# A minibinder for PerR, change by change

The starting design is a 92-residue minibinder that sets its beta strands against helices and loops of PerR, the peroxide-responsive repressor of Bacillota. All structures here, and the effect of every sequence change, come from computational prediction rather than measurement.

Target sequence: MLIIENIEQYLRDHNISPSYQRKRIFEYMYENQNHPTVNQIYETLVKEIPTLSKTTVYNTLNLFVDKKIAEAITIEGTEIRYDLFNPESHGHFKCEKCQEVYDIDLDIENMQIKYLEGFLIKEQHFHFKGICKKCILNDK

Starting design: HNPDMRVEAKGNFLILYITKKLHNKVASGEISLEELSEMVTEEVSELIPNIIEVDIDLDVYPEDGELGLSPDGYFETKSGEEYSLIAVKIIN

Predicted complex (target, then binder):
């Protein structure tokens, strides 16, 4: 679990100037842990920041991804979701029926990856798609 | 002093006003976003003394139902006061 005691300092430590809008977007992600889309963040935050634009949300999320404090969840589909970067997190599952995204705990150290022997692997991300257990049980 | 822009402070929030003339020059690329950011920095520095840190992120929205500039900006003074650019408004 990612624990951040001072959000402003965390942003500064990752070379992000902590503007009001950037802090609020980060706080939303930290407090909710709900794999939000740009629209979900915007719809919530525009109620308290009436001048907020979707472009600012999108640009802020891209900045967070570029600075390695967030990741884009790009499982095949219609919309991109975002999550705070957690070096302990190695996978996501998207249910194609209910559209929920689940965090998956993978034991990467015990995984064997064929055809990459001799390669230098700098990053690993695992994305799964299918039907979640809840949706299978509710199949009507 | 730039006659095509002014900055207003409401507490620690900054609102940038630019003329339609300047906005059109930015939208056409005659004035780059970097040049605009320098102009904004100069105008903010006239309003708020002793600024030691500046980070401005402006973007133009030519399509998607929004026309104009999408603002984000951060300014810090020597005394530790923090200001955020949260709005751009177009004036005649």
């Amino acid at each position: 679990m990612l624990i951040i005691e001072n959000i402003e300092q965390y942003l500064r430590d990752h070379n992000i100037s902590p503007s009001y809008q950037r802090k609020r977007i980060f706080e939303y992600m930290y407090e909710n842990q709900n794999h939000p889309t740009v629209n979900q963040i915007y719809e919530t935050l525009v109620k308290e920041i009436p001048t907020l634009s979707k472009t600012t949300v999108y640009n802020t999320l891209n900045l967070f991804v570029d600075k390695k404090i967030a990741e884009a969840i790009t499982i095949e589909g219609t919309e991109i979701r975002y999550d705070l970067f957690n070096p302990e997190s190695h996978g996501h599952f998207k249910c194609e029926k209910c559209q929920e995204v689940y965090d998956i705990d993978l034991d990467i150290e015990n995984m064997q990856i064929k055809y990459l022997e001799g390669f230098l692997i700098k990053e690993q991300h695992f994305h799964f798609k299918g039907i979640c257990k809840k949706c299978i049980l509710n199949d009507k | 002093h730039n006659p095509d822009m002014r900055v207003e402070a409401k507490g620690n929030f900054l609102i940038l006003y630019i003329t339609k003339k300047l906005h059109n020059k930015v939208a056409s690329g005659e004035i780059s976003l970097e040049e605009l950011s320098e102009m904004v920095t100069e105008e903010v520095s006239e309003l708020i003394p002793n600024i030691i840190e500046v980070d401005i992120d402006l973007d133009v929205y030519p399509e998607d139902g929004e026309l104009g500039l999408s603002p984000d900006g951060y300014f810090e003074t020597k005394s530790g006061e923090e200001y955020s650019l949260i709005a751009v408004k177009i004036i005649n």

Target residues carry the name PerR throughout; all others belong to the binder. Asp55, Asp72 and Tyr74 meet the loop from PerR Ser17 to Ser19, and both aspartates form salt bridges with PerR Arg22. Glu53, Glu76 and Glu82 pair with PerR Arg12. Asp59, Tyr61 and Ser70 gather around PerR Thr55, Phe13 rests against PerR Tyr20, and a loop bearing Ile86 and Ala87 reaches PerR Thr51.

## Around PerR Thr55 and Thr51

The first trial changes Asn50 to Asp, Tyr61 to Lys and Ser70 to Pro. Of the two designs, the starting one is predicted to be the far better binder. The variant cannot be placed reliably on the target, so only the old contacts offer clues. Asn50 has no lasting contact, Tyr61 leans on PerR Thr55, and Ser70 hydrogen-bonds to PerR Ser53 and Thr56. Lysine removes an aromatic surface, and proline, lacking a backbone NH, often disrupts strands; either could be responsible.

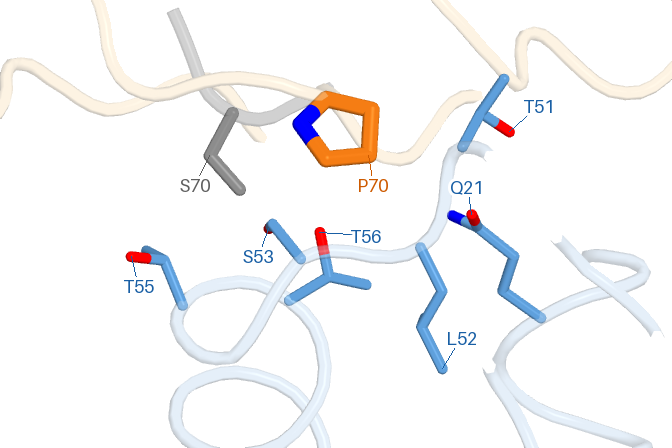
Ser70 to Pro, laid onto the earlier pose, with the old side chain gray, the new one orange and target residues, including PerR Ser53, Thr55 and Thr56, blue. Dashes in these pictures mark polar contacts in a single prediction; the text goes by what most predictions agree on, which may be fewer bonds.

Changing Glu66 to Ser, Leu85 to Tyr and Ile86 to Lys makes the binder much less sticky in the prediction. Again no dependable arrangement emerges. Of the original residues, only Ile86 is closely engaged, lying against PerR Gln21 while its backbone hydrogen-bonds to PerR Thr51. A charged lysine may be a poor substitute for that hydrophobic packing.

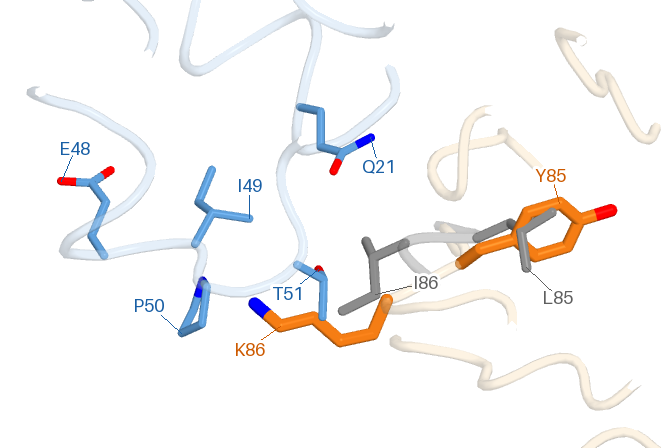
Ile86 to Lys and Leu85 to Tyr, laid onto the earlier pose near PerR Gln21, Ile49 and Thr51.

## Beside PerR Glu8 and Gln21

With Pro71 to Ala and Glu82 to Met applied, binding is expected to improve. Ala71 keeps the backbone hydrogen bond to PerR Gln21 and may suit a strand better than proline. Met82 only grazes PerR Glu8, removing a like-charge pairing there but also the salt bridge to PerR Arg12. Ser70 loses its hydrogen bonds too, so the contacts do not readily explain the gain. This variant becomes the current lead.

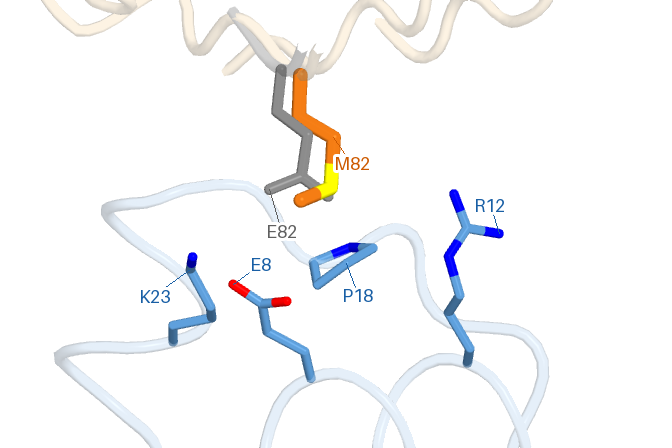
Glu82 to Met, with PerR Glu8, Arg12, Pro18 and Lys23.

Next, Ile86 changes to Tyr and Ala87 to Thr. Between this variant and the current lead, the prediction strongly favors the lead. Tyr86 keeps isoleucine's contacts and adds PerR Ile49, but Thr87 merely brushes PerR Thr51, where alanine fits closely. Elsewhere, Asp59 loses its hydrogen bond to PerR Asn59, and Asp72 its bond to PerR Gln21. A bulkier loop may nudge the rest of the interface out of position.

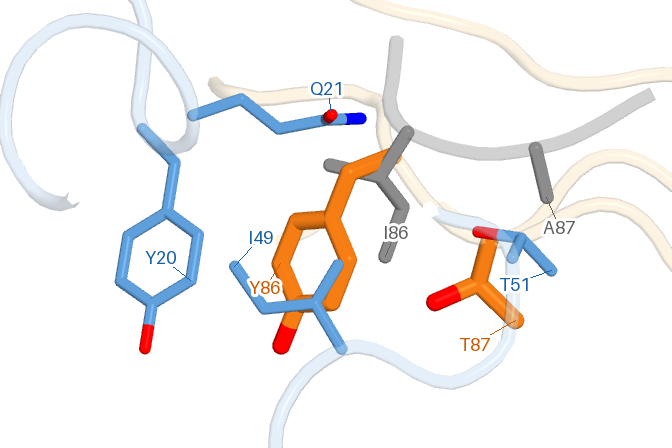
Ile86 to Tyr and Ala87 to Thr, with PerR Tyr20, Gln21, Ile49 and Thr51.

## Along the PerR Ser17 loop

Changing Asp59 to Asn and Tyr74 to Thr greatly loosens the binder's predicted grip. The variant has no trustworthy placement. In the current lead, Asp59 contacts PerR Thr55 and Asn59, while Tyr74 covers PerR Ser17, Pro18 and Ser19 and hydrogen-bonds to PerR Arg12. Threonine is probably too short for both of tyrosine's jobs, though Asn59 in the binder may also contribute.

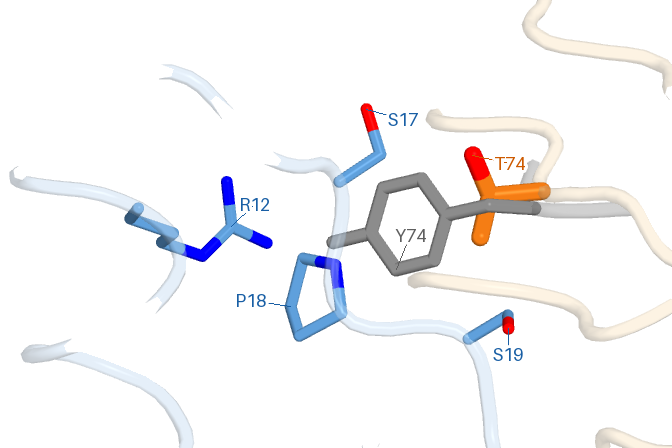
Tyr74 to Thr, with PerR Arg12, Ser17, Pro18 and Ser19.

With Phe13 to Ile, Tyr74 to Met and Leu85 to Ile, computed binding falls sharply. Ile13 still meets PerR Tyr20, and position 85 still skims PerR Gln21. Met74 covers the same loop as tyrosine but lacks the hydrogen bond to PerR Arg12, and Glu53 loses its bond to PerR Ser17. Covering this loop may be insufficient without the polar contacts, although the three changes cannot be separated.

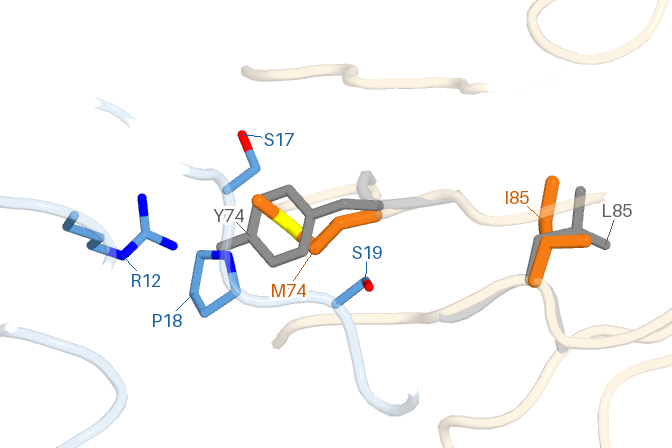
Tyr74 to Met and Leu85 to Ile, with PerR Arg12 and the Ser17 to Ser19 loop.

## The strands facing PerR Ser53 to Thr56

Another trial changes Tyr61 to Trp and Glu76 to Tyr. Of the pair, the current lead is the better predicted binder by a wide margin. The variant's position is uncertain. Tryptophan may be too large where Tyr61 lies against PerR Ser53 and Thr55, and Tyr76 cannot reproduce glutamate's salt bridge with PerR Arg12.

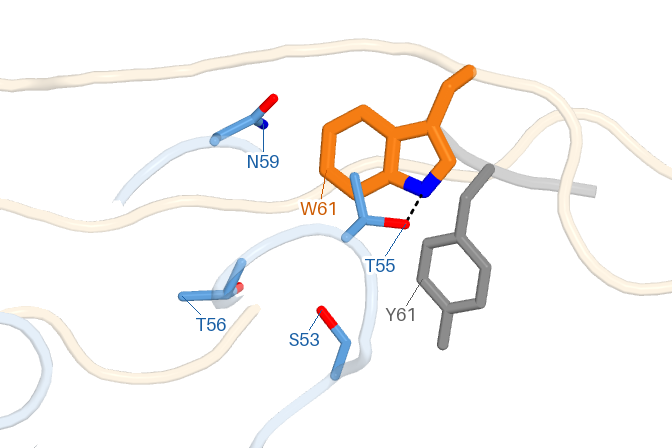
Tyr61 to Trp, with PerR Ser53, Thr55, Thr56 and Asn59.

Ala71 to Gly with Lys89 to Ile leaves the modelled binder about as sticky as before, and neither change is kept. Position 71 bonds to PerR Gln21 through its backbone, which glycine also supplies, and position 89 has no steady partner in either form. Ser70 trades packing against PerR Thr55 for a hydrogen bond to PerR Ser53, and Ile86 slips off PerR Gln21.

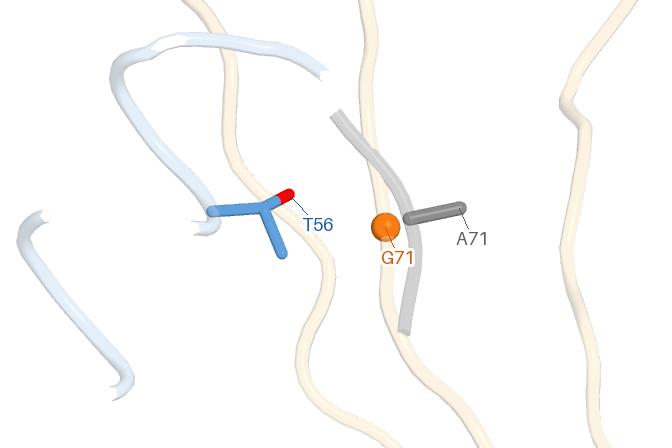
Ala71 to Gly, with PerR Thr56.

After Phe13 to Lys and Tyr61 to Phe, binding is expected to be much weaker. No reliable complex is available to explain why. Lysine replaces the ring against PerR Tyr20 with a flexible, charged chain, while phenylalanine removes a hydroxyl from the ring beside the polar PerR Ser53 and Thr55. Even that conservative swap cannot be assumed harmless.

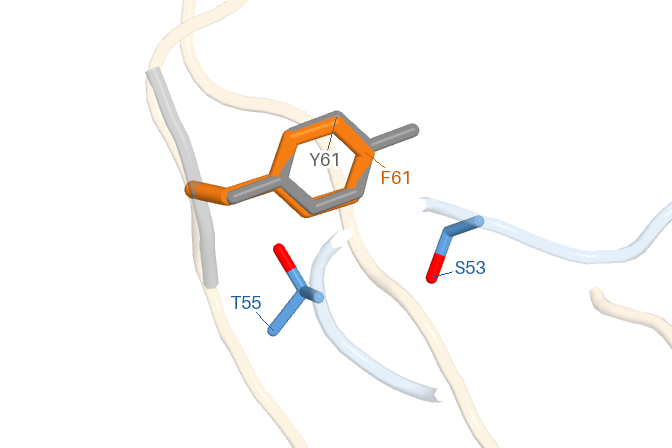
Tyr61 to Phe, laid onto the earlier pose beside PerR Ser53 and Thr55.

## The aspartates around PerR Arg22

The next variant carries Phe13 to Trp, Asp55 to Glu and Asp59 to Gln. The current lead comes out far ahead in predicted binding. Trp13 still touches PerR Tyr20, and Glu55 retains aspartate's contacts with PerR Ser17 and Arg22. Gln59 stays against PerR Thr55 but loses the hydrogen bond to PerR Asn59, while Ser70 and Ile86 each lose some packing. All three replacements are larger, which suggests crowding.

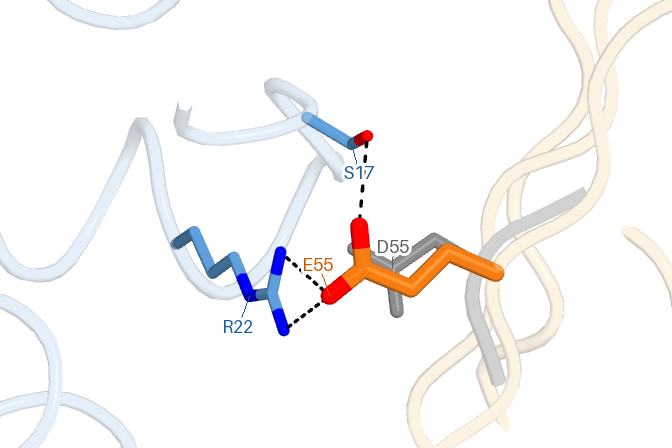
Asp55 to Glu, with PerR Ser17 and Arg22.

Asp57 to His with Ala87 to Leu renders the binder far less sticky, as modelled. Asp57 only skirts PerR Arg22 and Asn59, whereas His57 hydrogen-bonds to the arginine. Leu87 rests on PerR Thr51 as alanine does, and Ser70 leaves PerR Thr55. These contacts hardly explain so large a drop. Removing negative charge near an arginine, or enlarging the loop, may cost more than the new bond returns.

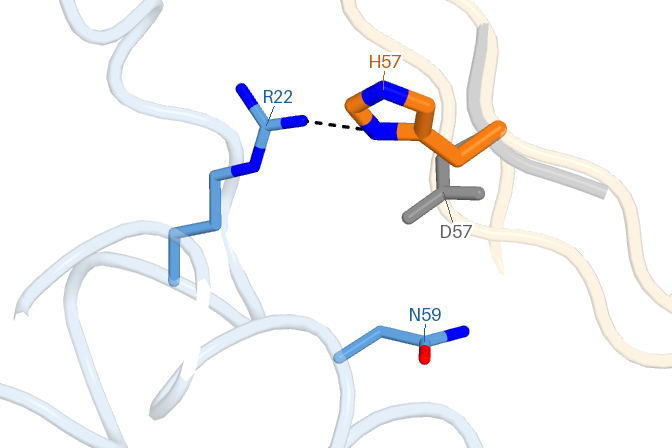
Asp57 to His, with PerR Arg22 and Asn59.

With Tyr61 to Trp and Asp72 to Asn in place, predicted binding is greatly reduced. Trp61 keeps tyrosine's contacts with PerR Ser53 and Thr55. Asn72 holds the hydrogen bond to PerR Ser19 and now touches PerR Thr56, but loses the bond to PerR Gln21 and the salt bridge to PerR Arg22. The missing charge is a plausible cause, although Ser70 and Ile86 also lose packing, and both variants containing Trp61 fare poorly.

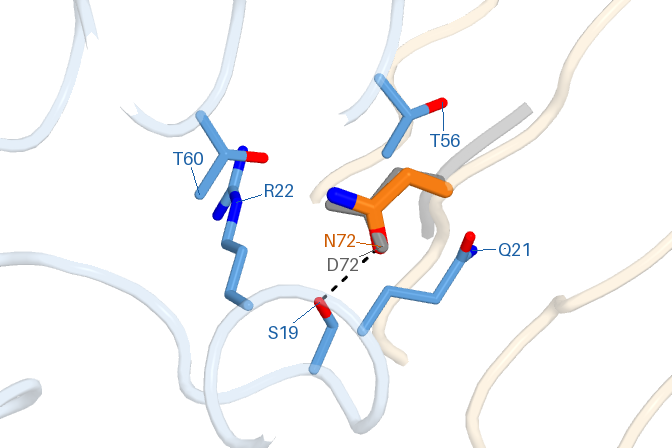
Asp72 to Asn, with PerR Ser19, Gln21, Arg22 and Thr56.

## Facing PerR Tyr20, Arg12 and Asn59

Now Phe13 changes to Leu and Met82 to Glu. Of the variant and the current lead, the variant is predicted to bind better, and both changes carry forward. Leu13 takes over the hydrophobic contact with PerR Tyr20. Glu82 restores the original salt bridge to PerR Arg12 despite the nearby PerR Glu8, while Glu53 loses its hydrogen bond to PerR Ser17. Either change could supply the gain, but only Leu13 and Ala71 now differ from the start, so the overall advance does not need Met82.

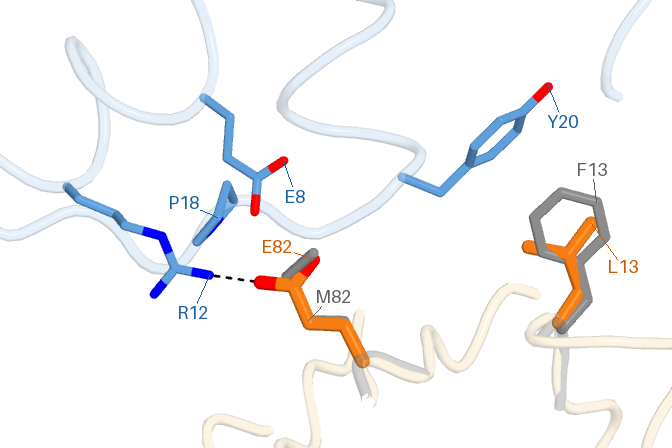
Met82 to Glu and Phe13 to Leu, with PerR Glu8, Arg12, Pro18 and Tyr20.

Together, Asp59 to Ser, Glu76 to Lys and Ala87 to Gly make the binder stickier in the prediction, and this variant becomes the current lead. Ser59 keeps the hydrogen bond to PerR Asn59 without pressing against PerR Thr55. Gly87 eases away from PerR Thr51, and Ile86 gains contact with PerR Ile49. The smaller residues may let the surfaces settle together. Lys76 swaps a salt bridge with PerR Arg12 for a like-charge pairing, so it may simply be tolerated alongside helpful changes.

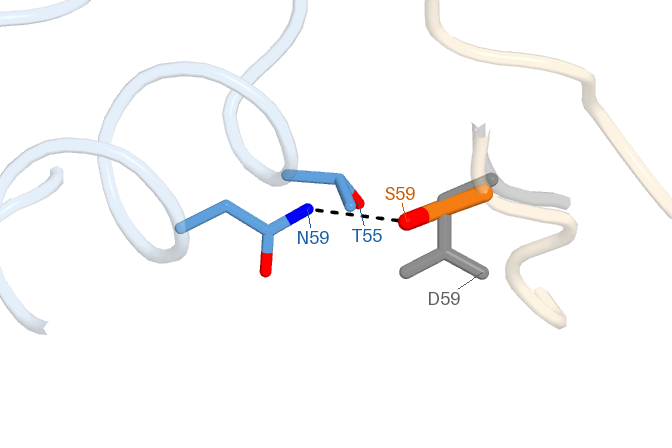
Asp59 to Ser, with PerR Thr55 and Asn59.

## Near PerR Thr55 and beyond the contact surface

With Ser70 to Ala and Ile90 to Pro applied, predicted binding is roughly maintained, and the current lead stays. Ala70 sits against PerR Thr55 just as serine does, suggesting that the hydroxyl is dispensable in this design. Neither residue at position 90 engages the target consistently.

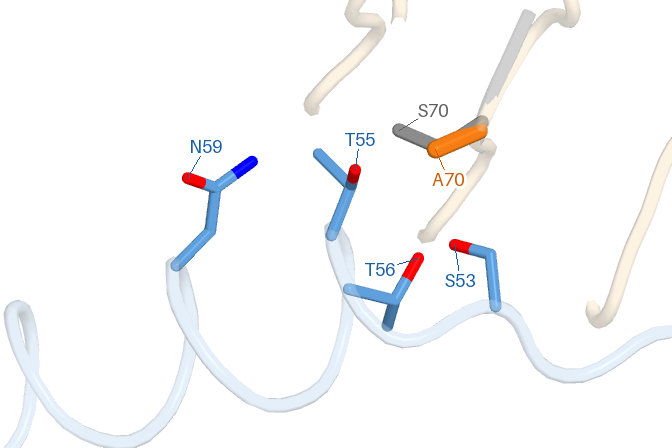
Ser70 to Ala, with PerR Ser53, Thr55, Thr56 and Asn59.

A further trial changes Ala9 to Leu and Pro49 to Asp. Neither the variant nor the current lead is clearly the better predicted binder, so the lead is kept. Both positions lack stable target contacts before and after, which probably explains the tie.

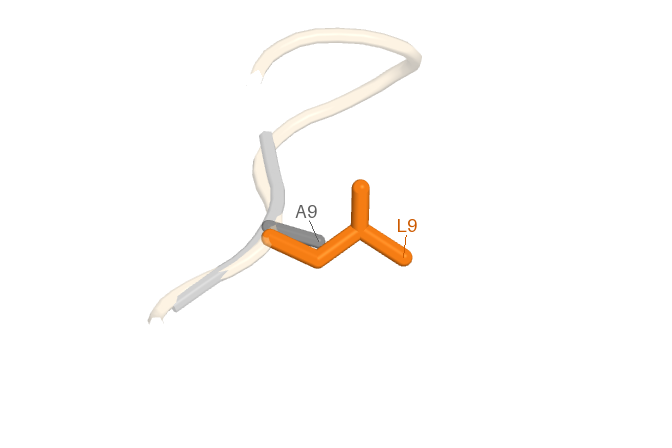
Ala9 to Leu, with no target residue close enough to be drawn.

## The whole interface

The best design overall carries Phe13 to Leu, Asp59 to Ser, Pro71 to Ala, Glu76 to Lys and Ala87 to Gly. Its interface is modelled with confidence, and it is predicted to bind far better than the starting design.

Final design: HNPDMRVEAKGNLLILYITKKLHNKVASGEISLEELSEMVTEEVSELIPNIIEVDIDLSVYPEDGELGLSADGYFKTKSGEEYSLIGVKIIN

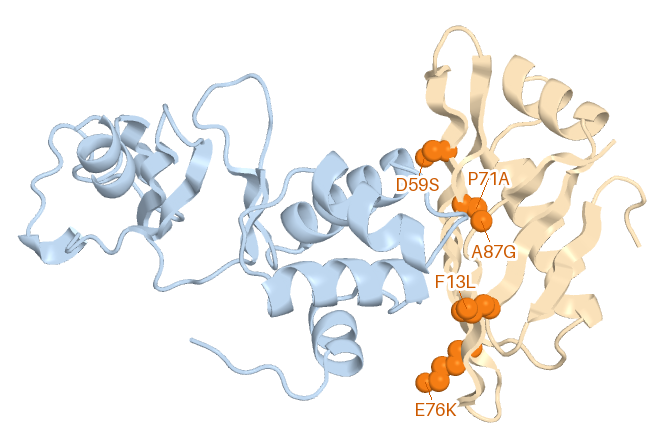
The final complex, with PerR pale blue, the binder pale orange and side chains that differ from the start as orange spheres.

Because every trial combines changes, the preferences at single positions remain inferences. The predictions favor short acidic side chains at 55 and 72 facing PerR Arg22, and a tyrosine at 74 that covers the PerR Ser17 loop while bonding to PerR Arg12. Glu53 and Glu82 also pair with that arginine, and a third acid at 76 is unnecessary. Around this polar center, they favor leucine at 13 against PerR Tyr20, tyrosine at 61 against PerR Ser53 and Thr55, and isoleucine at 86 among PerR Tyr20, Gln21 and Ile49.

Elsewhere, small residues fare best: a short hydrogen-bonding side chain at 59, serine or alanine at 70, and alanine or glycine at 71 and 87. The predictions argue against proline at 70, replacing Tyr61 or Tyr74, neutralizing Asp57 or Asp72, placing lysine at 13 or 86, and adding bulk at 59, 86 or 87.